# Fitting an antibody to a rhodanese-like protein

A phenylalanine on one of the target's helices sits among four aromatic side chains of the starting antibody. Around it lie acidic residues and a loop bearing more hydrophobic ones. The target is a rhodanese-like domain-containing protein from Mollicutes, and the binder is an antibody Fv.

Target sequence: MKNSIEISNEKFFELLDKGWQVIDVRDKYEYENFEKFLPSLNISYPEVLEDVKKKWPNLDAKLIFVCNHGNRSGLTARYLHKLGYFNVYVLDTGIAGL

Starting antibody: VH: QVQLQQSGAEVKKPGESLKISCKGSGYNQTKFFRGWVRQMPGKGLEWMGIIRLRYSFIRYSPSFQGQVTISADKSISTAYMQWSSLKASDTAMYYCARRPFYITIPSSGNPDPNRPIWGQGTMVTVSS VL: DIQMTQSPSTLSASVGDRVTITCRASQSINGMSAWYQQKPGKAPKLLIYQATNLQSGVPSRFSGSESGTEFTLTISSLQPDDFATYYCQQGSYFRLTFGQGTKLEIK

This is the structural model for those sequences.
């Protein structure tokens, strides 16, 4: 494994202090009705996959994907990594562990 | 109903150590940050640092990095601030405050997760 | 490190006046601001959180607004109880950065 994309809570907070953006990949109902981290931008997992380069034209974008437990966010980050976005991480615990 | 109770006022001499406390009551406070704020006599409010009690994540204001130690005992919902060697310039009111961790909770069992809550303050006087 | 620049430092006004206190953040913080009132010997009292939400028990003459990096506290008609020092605070990320304070004095 080249580099783990799953990060600990401590690393998550360290990256936030350095200006990394949080993307919540849950659907809109989940984001509106359940516990969420702010500030964050809600872009559902299917929505991210539709047009990554339009959303983040710069491959150096610094992104942390979150969901409830890390599953959808892990899939999202791995997809972006294949597209050349190497500054992407997943909160391993999901929002549930924060 | 949620309260932050700070330890009592302190009168100390330069060079002495000190540890002050901030205990939360009511709801379980471990999911929130506990922050420390200094107010020097006649001056404004200055944040000093924060700690998340759940796993002792700590961040200091740059001005206070290395000047104090923030710690916690989550089993008693208590945050601490400690000086190893007090200076006269440490004379101030010290507040603790609970702040949300940027986790917004819909109106369920947590009765206002976005509202800061403040302790009553601990006056620390350092003089020879 | 986000800076909050609060103005004015001192404001003299009369009962019944409309007053406005402004804070400017050094970068955007998307509505994560708060306003506090403090009287001598007391802990700060929350007035407004998340830019525009009035804290329970705070009179409706207090209001908050946000435009870009600027945050404003307005008191529509000053009362005797409103003479105090006011602080803005930004709550973005982990930082509790305060403005320098505005002392509101009776004219």

Numbering runs sequentially along each chain rather than following an antibody scheme. All structures and binding effects here come from computation, not experiment. Each variant is built on and compared with the current lead, initially the starting antibody.

1. What happens with heavy-chain F101Q? This CDR-H3 phenylalanine rests against target F13, F37 and L98. The polar swap is predicted to be tolerated, leaving the lead unchanged. Its pose is too uncertain to show how glutamine fits there.

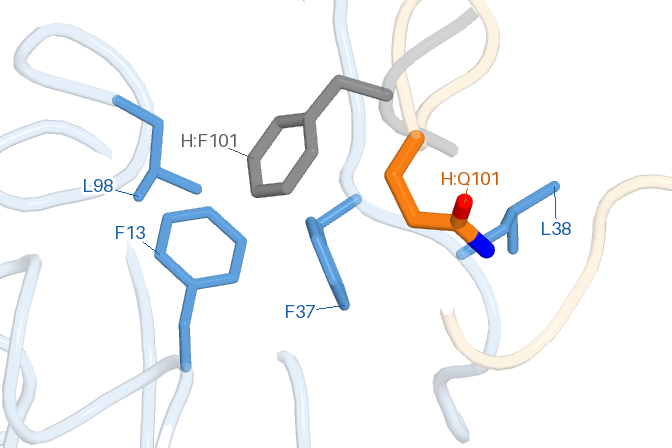
Heavy-chain F101Q near target F13, F37, L38 and L98, with the old side chain gray, the new one orange and target residues blue. Only one of the repeated predictions is pictured each time, with dashes for its possible hydrogen bonds; the text counts only contacts that most of the models share.

2. How does heavy-chain I105V fare? The isoleucine, also in CDR-H3, has no consistent target contact. The variant scores level with the current lead and is set aside. Valine reaches target N33 and F34, apparently without net benefit.

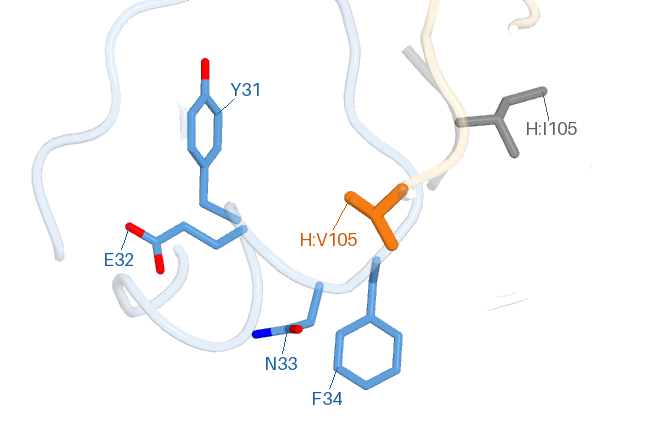
Heavy-chain I105V by target E32, N33 and F34, with the old binder overlaid on the new pose.

3. What does heavy-chain Y102S do? The tyrosine lies against F37 in the target's loop. Predicted affinity holds steady, so the lead stays. Serine hydrogen-bonds to target E35, which may offset the lost ring contact.

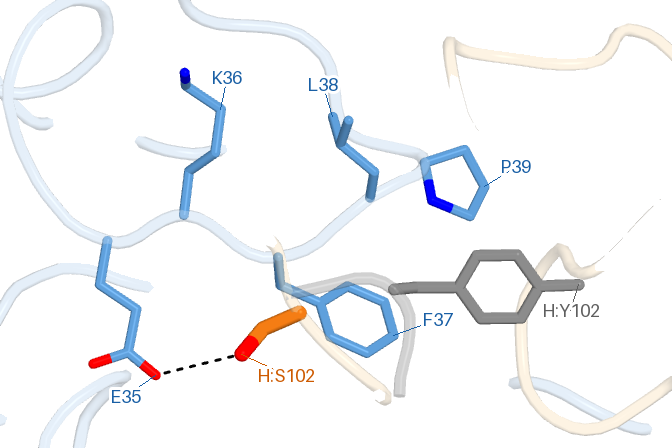
Heavy-chain Y102S beside the target loop from E35 to P39.

4. What about heavy-chain Y55M, I103D and T104D together? Y55, in CDR-H2, touches target N9 and F13. In CDR-H3, I103 grazes target E35 and K36, and T104 grazes E35. The trio is predicted to be damaging and is dropped. No reliable pose emerges, though two new negative charges near E35 could be repelled.

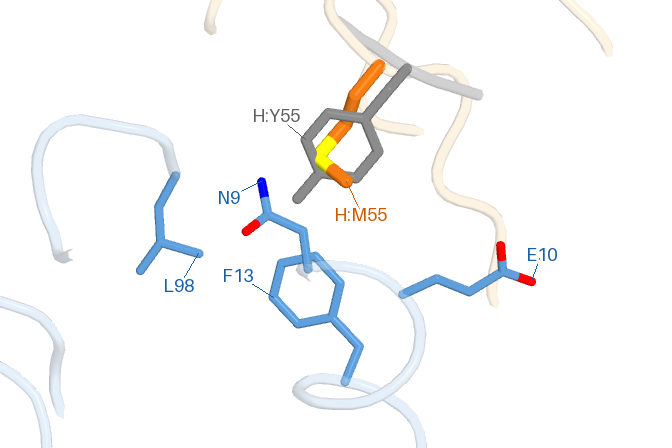
Heavy-chain Y55M near target N9, E10 and F13, with the variant overlaid on the earlier pose.

5. Does heavy-chain Y55F change anything? It removes the hydroxyl from the ring touching target N9 and F13. The swap is predicted to be neutral and is not kept. Phenylalanine contacts only N9, suggesting that the hydroxyl adds little here.

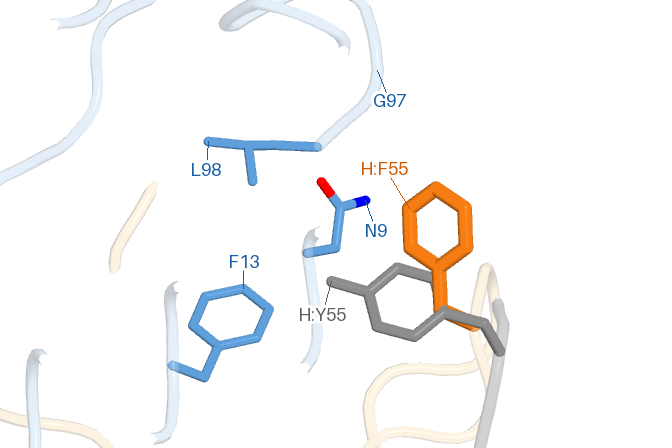
Heavy-chain Y55F with target N9, F13, G97 and L98.

6. How do heavy-chain R52D and Y102N combine with light-chain Y93R? R52, in CDR-H2, hydrogen-bonds to the backbone of target L98. Y102 meets target F37, and Y93, in CDR-L3, meets target P39. This variant scores below the current lead and is discarded. Its pose is uncertain, but aspartate cannot donate arginine's hydrogen bond, which is one possible cost.

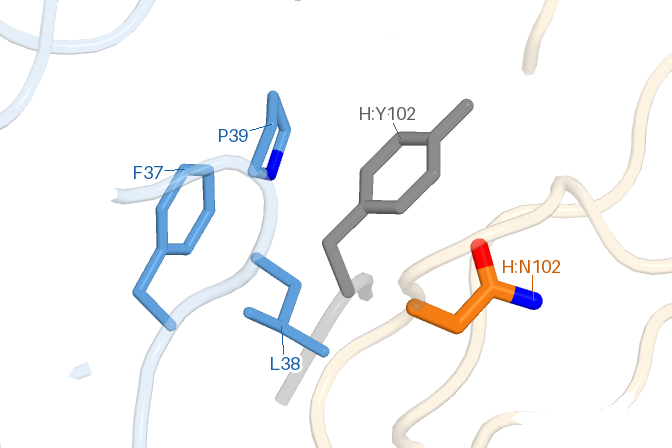
Heavy-chain Y102N beside target F37, L38 and P39.

7. What follows from heavy-chain Y55S? This removes the whole ring that touches target N9 and F13. Predicted affinity is about the same, and the lead stands. Serine makes no lasting contact, so the ring seems dispensable in this design.

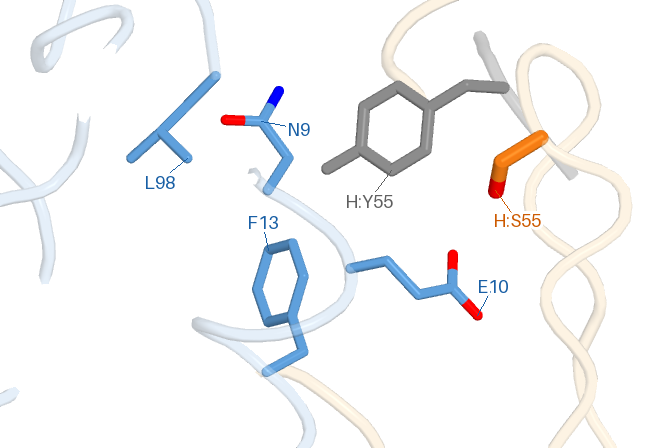
Heavy-chain Y55S near target N9, E10, F13 and L98.

8. Where do heavy-chain Y55G, F57W and I103V take the design? Y55 touches target N9 and F13, neighboring F57 also meets F13, and I103 brushes target E35 and K36. The set is predicted to be tolerated but is not adopted. Glycine loses contact, tryptophan spans target E10 and F13, and valine settles against E35 and K36. Gains and losses may cancel.

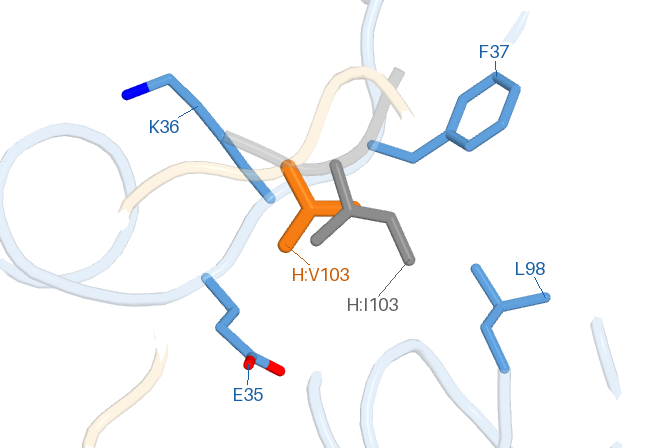
Heavy-chain I103V with target E35, K36, F37 and L98.

9. What comes of heavy-chain R54K and F101G with light-chain F94L? R54 hydrogen-bonds to the backbone of target L98, F101 meets target F13, F37 and L98, and F94 covers target F13, L16 and D17. The variant scores on a par with the current lead, which stays. Lysine and glycine make no stable contacts, and leucine keeps only F13. Heavy-chain F33 and R52 now lean on F13 and L98 respectively, perhaps compensating.

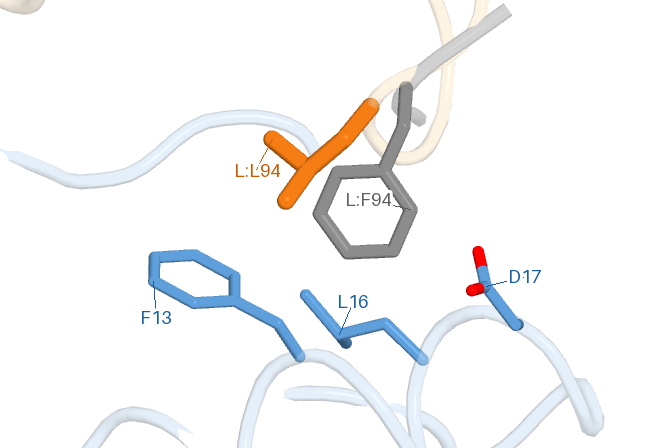
Light-chain F94L beside target F13, L16 and D17.

10. And heavy-chain R54K with light-chain Y93R and F94L? The original residues contact the target's L98 backbone, P39 and the F13/L16/D17 patch, respectively. Predicted affinity hardly moves, and nothing is carried forward. Lysine keeps the backbone bond, arginine meets target D17 and G19, and leucine touches F13 and D17, hydrogen-bonding to D17 through its own backbone. Heavy-chain F33 picks up F13 and light-chain M32 picks up P39, so contacts seem mainly redistributed.

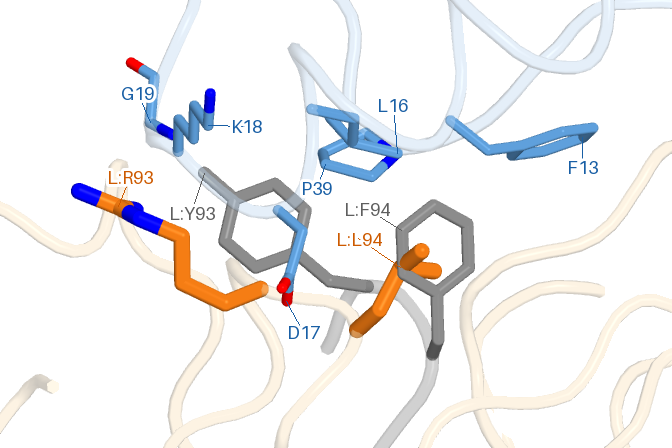
Light-chain F94L and Y93R with target F13, L16, D17, G19 and P39.

11. What is the effect of heavy-chain R59I? This CDR-H2 arginine only skims target F13 and E14. The swap is predicted to destabilize the complex and is rejected. With no dependable pose, contacts cannot explain why, but positive charge may suit a helix carrying E10, E14 and D17.

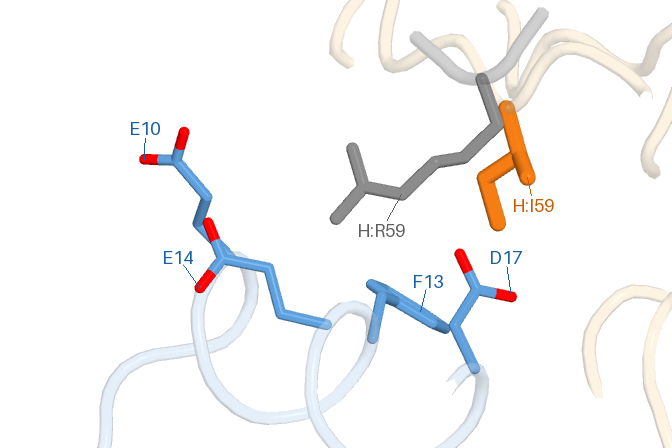
Heavy-chain R59I near target E10, F13, E14 and D17.

12. How do heavy-chain F57S, F101V and Y102W fare together? F57 touches target F13, F101 touches F13, F37 and L98, and Y102 touches F37. Predicted affinity is lower, so the lead remains. The pose is unresolved. Removing two rings from F13 while enlarging a third residue may spoil the fit, though no swap can be singled out.

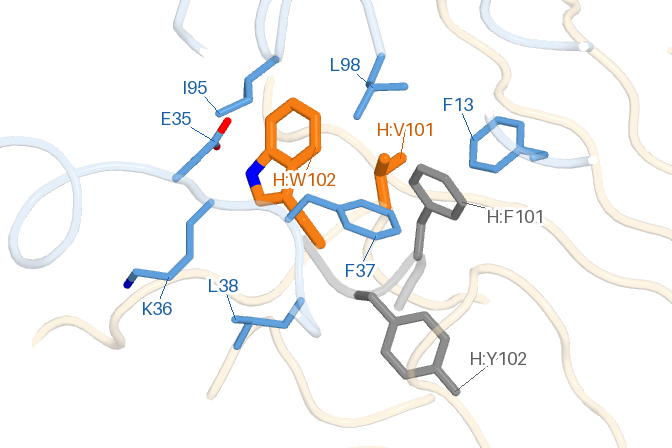
Heavy-chain Y102W and F101V near target F13, F37, I95 and L98.

13. What about heavy-chain F101V and Y102L with light-chain M32P? F101 meets target F13, F37 and L98, Y102 meets F37, and M32, in CDR-L1, has no regular contact. The combination is predicted to be advantageous and becomes the current lead. Valine only brushes the old partners and proline makes no steady contact, but leucine nestles among target E35, K36, F37, I95 and L98. Heavy-chain F33 also gains F13. Leucine's branched shape may suit this hydrophobic patch, though its effect is not isolated.

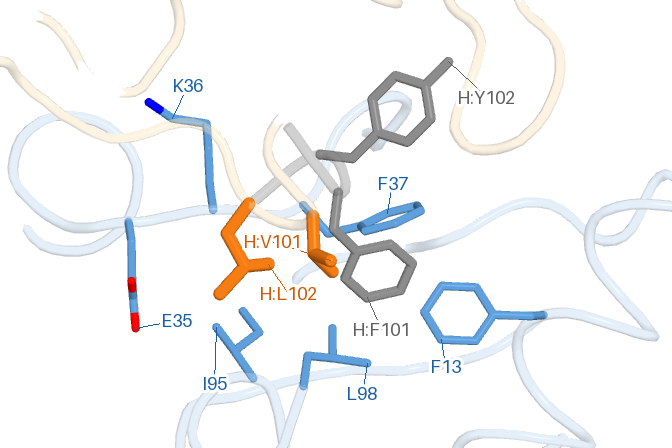
Heavy-chain Y102L and F101V near target F13, F37, I95 and L98, with the old binder overlaid on the new pose.

14. What happens with heavy-chain F33Y, R54Q and Y55N? In the current lead, F33 of CDR-H1 rests on target F13, and R54 grazes target G97. Y55 lies against target N9 and hydrogen-bonds to it and to the G97 backbone. The variant scores below the lead and is dropped. The new tyrosine merely brushes target L98, while glutamine and asparagine lose contact. Shedding these contacts together probably explains the decline.

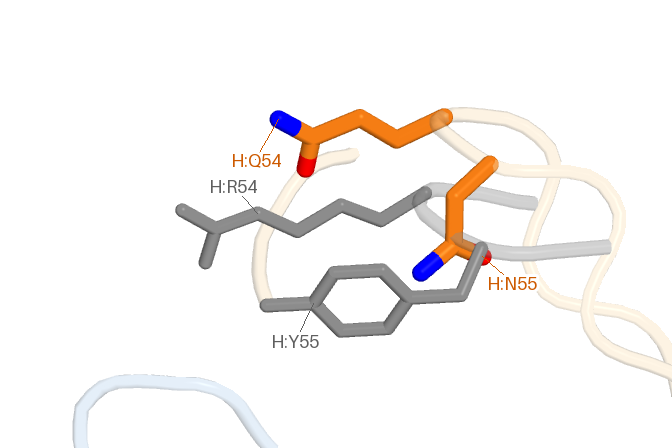
Heavy-chain Y55N and R54Q, with the old binder overlaid on the new pose and no target residue close enough to draw.

15. What does heavy-chain R52Y do? The arginine still hydrogen-bonds to the backbone of target L98. This swap is predicted to be tolerated, and arginine stays. Tyrosine makes the same bond, suggesting that a hydrogen-bond donor serves here without a positive charge.

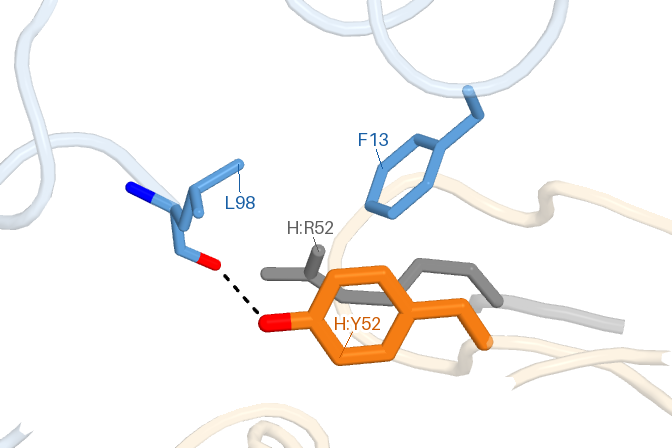
Heavy-chain R52Y beside target F13 and L98.

16. How does heavy-chain I105P fare? The isoleucine now touches target N33. Predicted affinity is higher, and the variant becomes the current lead. Proline contacts both N33 and F34. Valine reached that pair without a gain in an earlier background, so proline may help by stiffening CDR-H3.

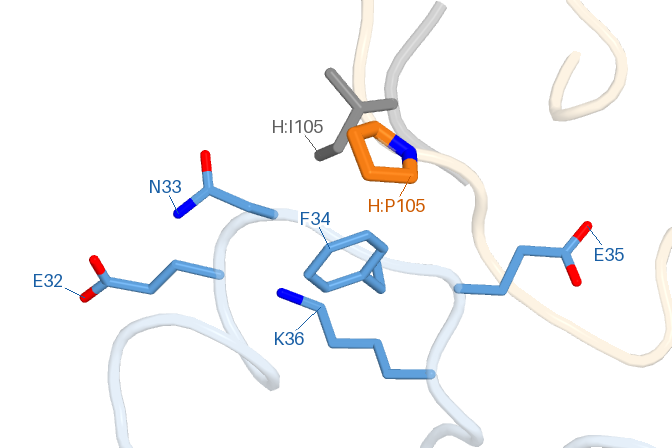
Heavy-chain I105P along target E32 to K36.

17. What comes of heavy-chain Y55M with light-chain Y93L and F94P? Y55 touches target N9 and F13 and hydrogen-bonds to N9 and the G97 backbone. Y93 spans target L16, F37, L38 and P39, bonding to the L38 backbone, while F94 meets target L16 and D17. The set is predicted to stabilize the complex and takes the lead. Methionine lies against target N9 and E10, leucine touches F37, and proline keeps L16 and D17. Heavy-chain R52 trades its L98 hydrogen bond for one to N9, and heavy-chain K31 loses a salt bridge to target E35. These contacts do not explain the gain, though proline might steady CDR-L3.

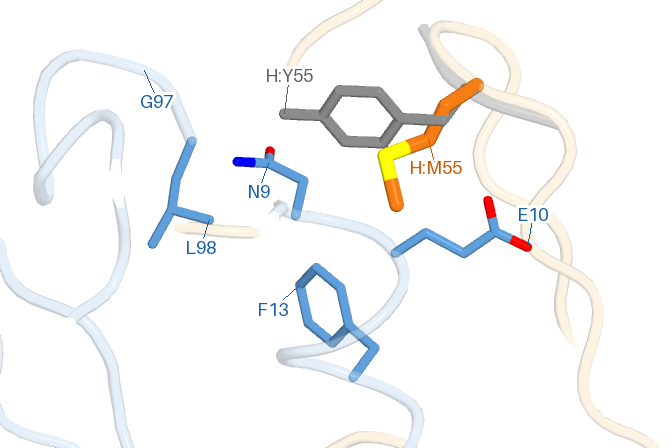
Heavy-chain Y55M with target N9, E10, F13, G97 and L98.

The best design carries heavy-chain Y55M, F101V, Y102L and I105P, plus light-chain M32P, Y93L and F94P. It scores far above the starting antibody, and its predicted interface is confident.

Final antibody: VH: QVQLQQSGAEVKKPGESLKISCKGSGYNQTKFFRGWVRQMPGKGLEWMGIIRLRMSFIRYSPSFQGQVTISADKSISTAYMQWSSLKASDTAMYYCARRPVLITPPSSGNPDPNRPIWGQGTMVTVSS VL: DIQMTQSPSTLSASVGDRVTITCRASQSINGPSAWYQQKPGKAPKLLIYQATNLQSGVPSRFSGSESGTEFTLTISSLQPDDFATYYCQQGSLPRLTFGQGTKLEIK

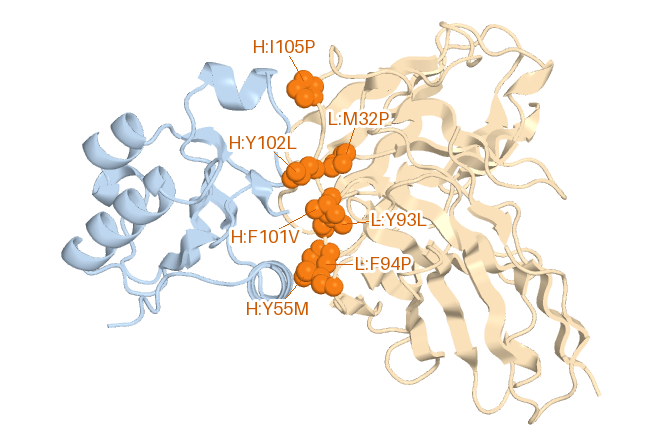
The final complex, with the target pale blue, the binder pale orange and side chains that differ from the start as orange spheres.

What does this target want? The predictions favor compact hydrophobic side chains along its loop: heavy-chain L102 among F37, I95 and L98, heavy-chain P105 against N33 and F34, and light-chain L93 on F37. Of these, only the proline's benefit was isolated. Heavy-chain I103 adds a backbone-to-backbone hydrogen bond with target K36.

On the helix, the final model covers target F13 with aromatic heavy-chain F33 and F57, and target L16 with light-chain P94. Arginines at heavy-chain 59 and light-chain 95 form salt bridges with target D17. Heavy-chain R52 and R54 donate hydrogen bonds to target N9 and the G97 backbone, while heavy-chain 55 and 101 accept varied side chains.

The predictions argue most directly against replacing heavy-chain R59 with isoleucine. More tentatively, since these swaps came in groups, they disfavor aspartates at heavy-chain 52, 103 and 104, and pairing the loss of heavy-chain F57 and F101 with a bulky tryptophan at 102.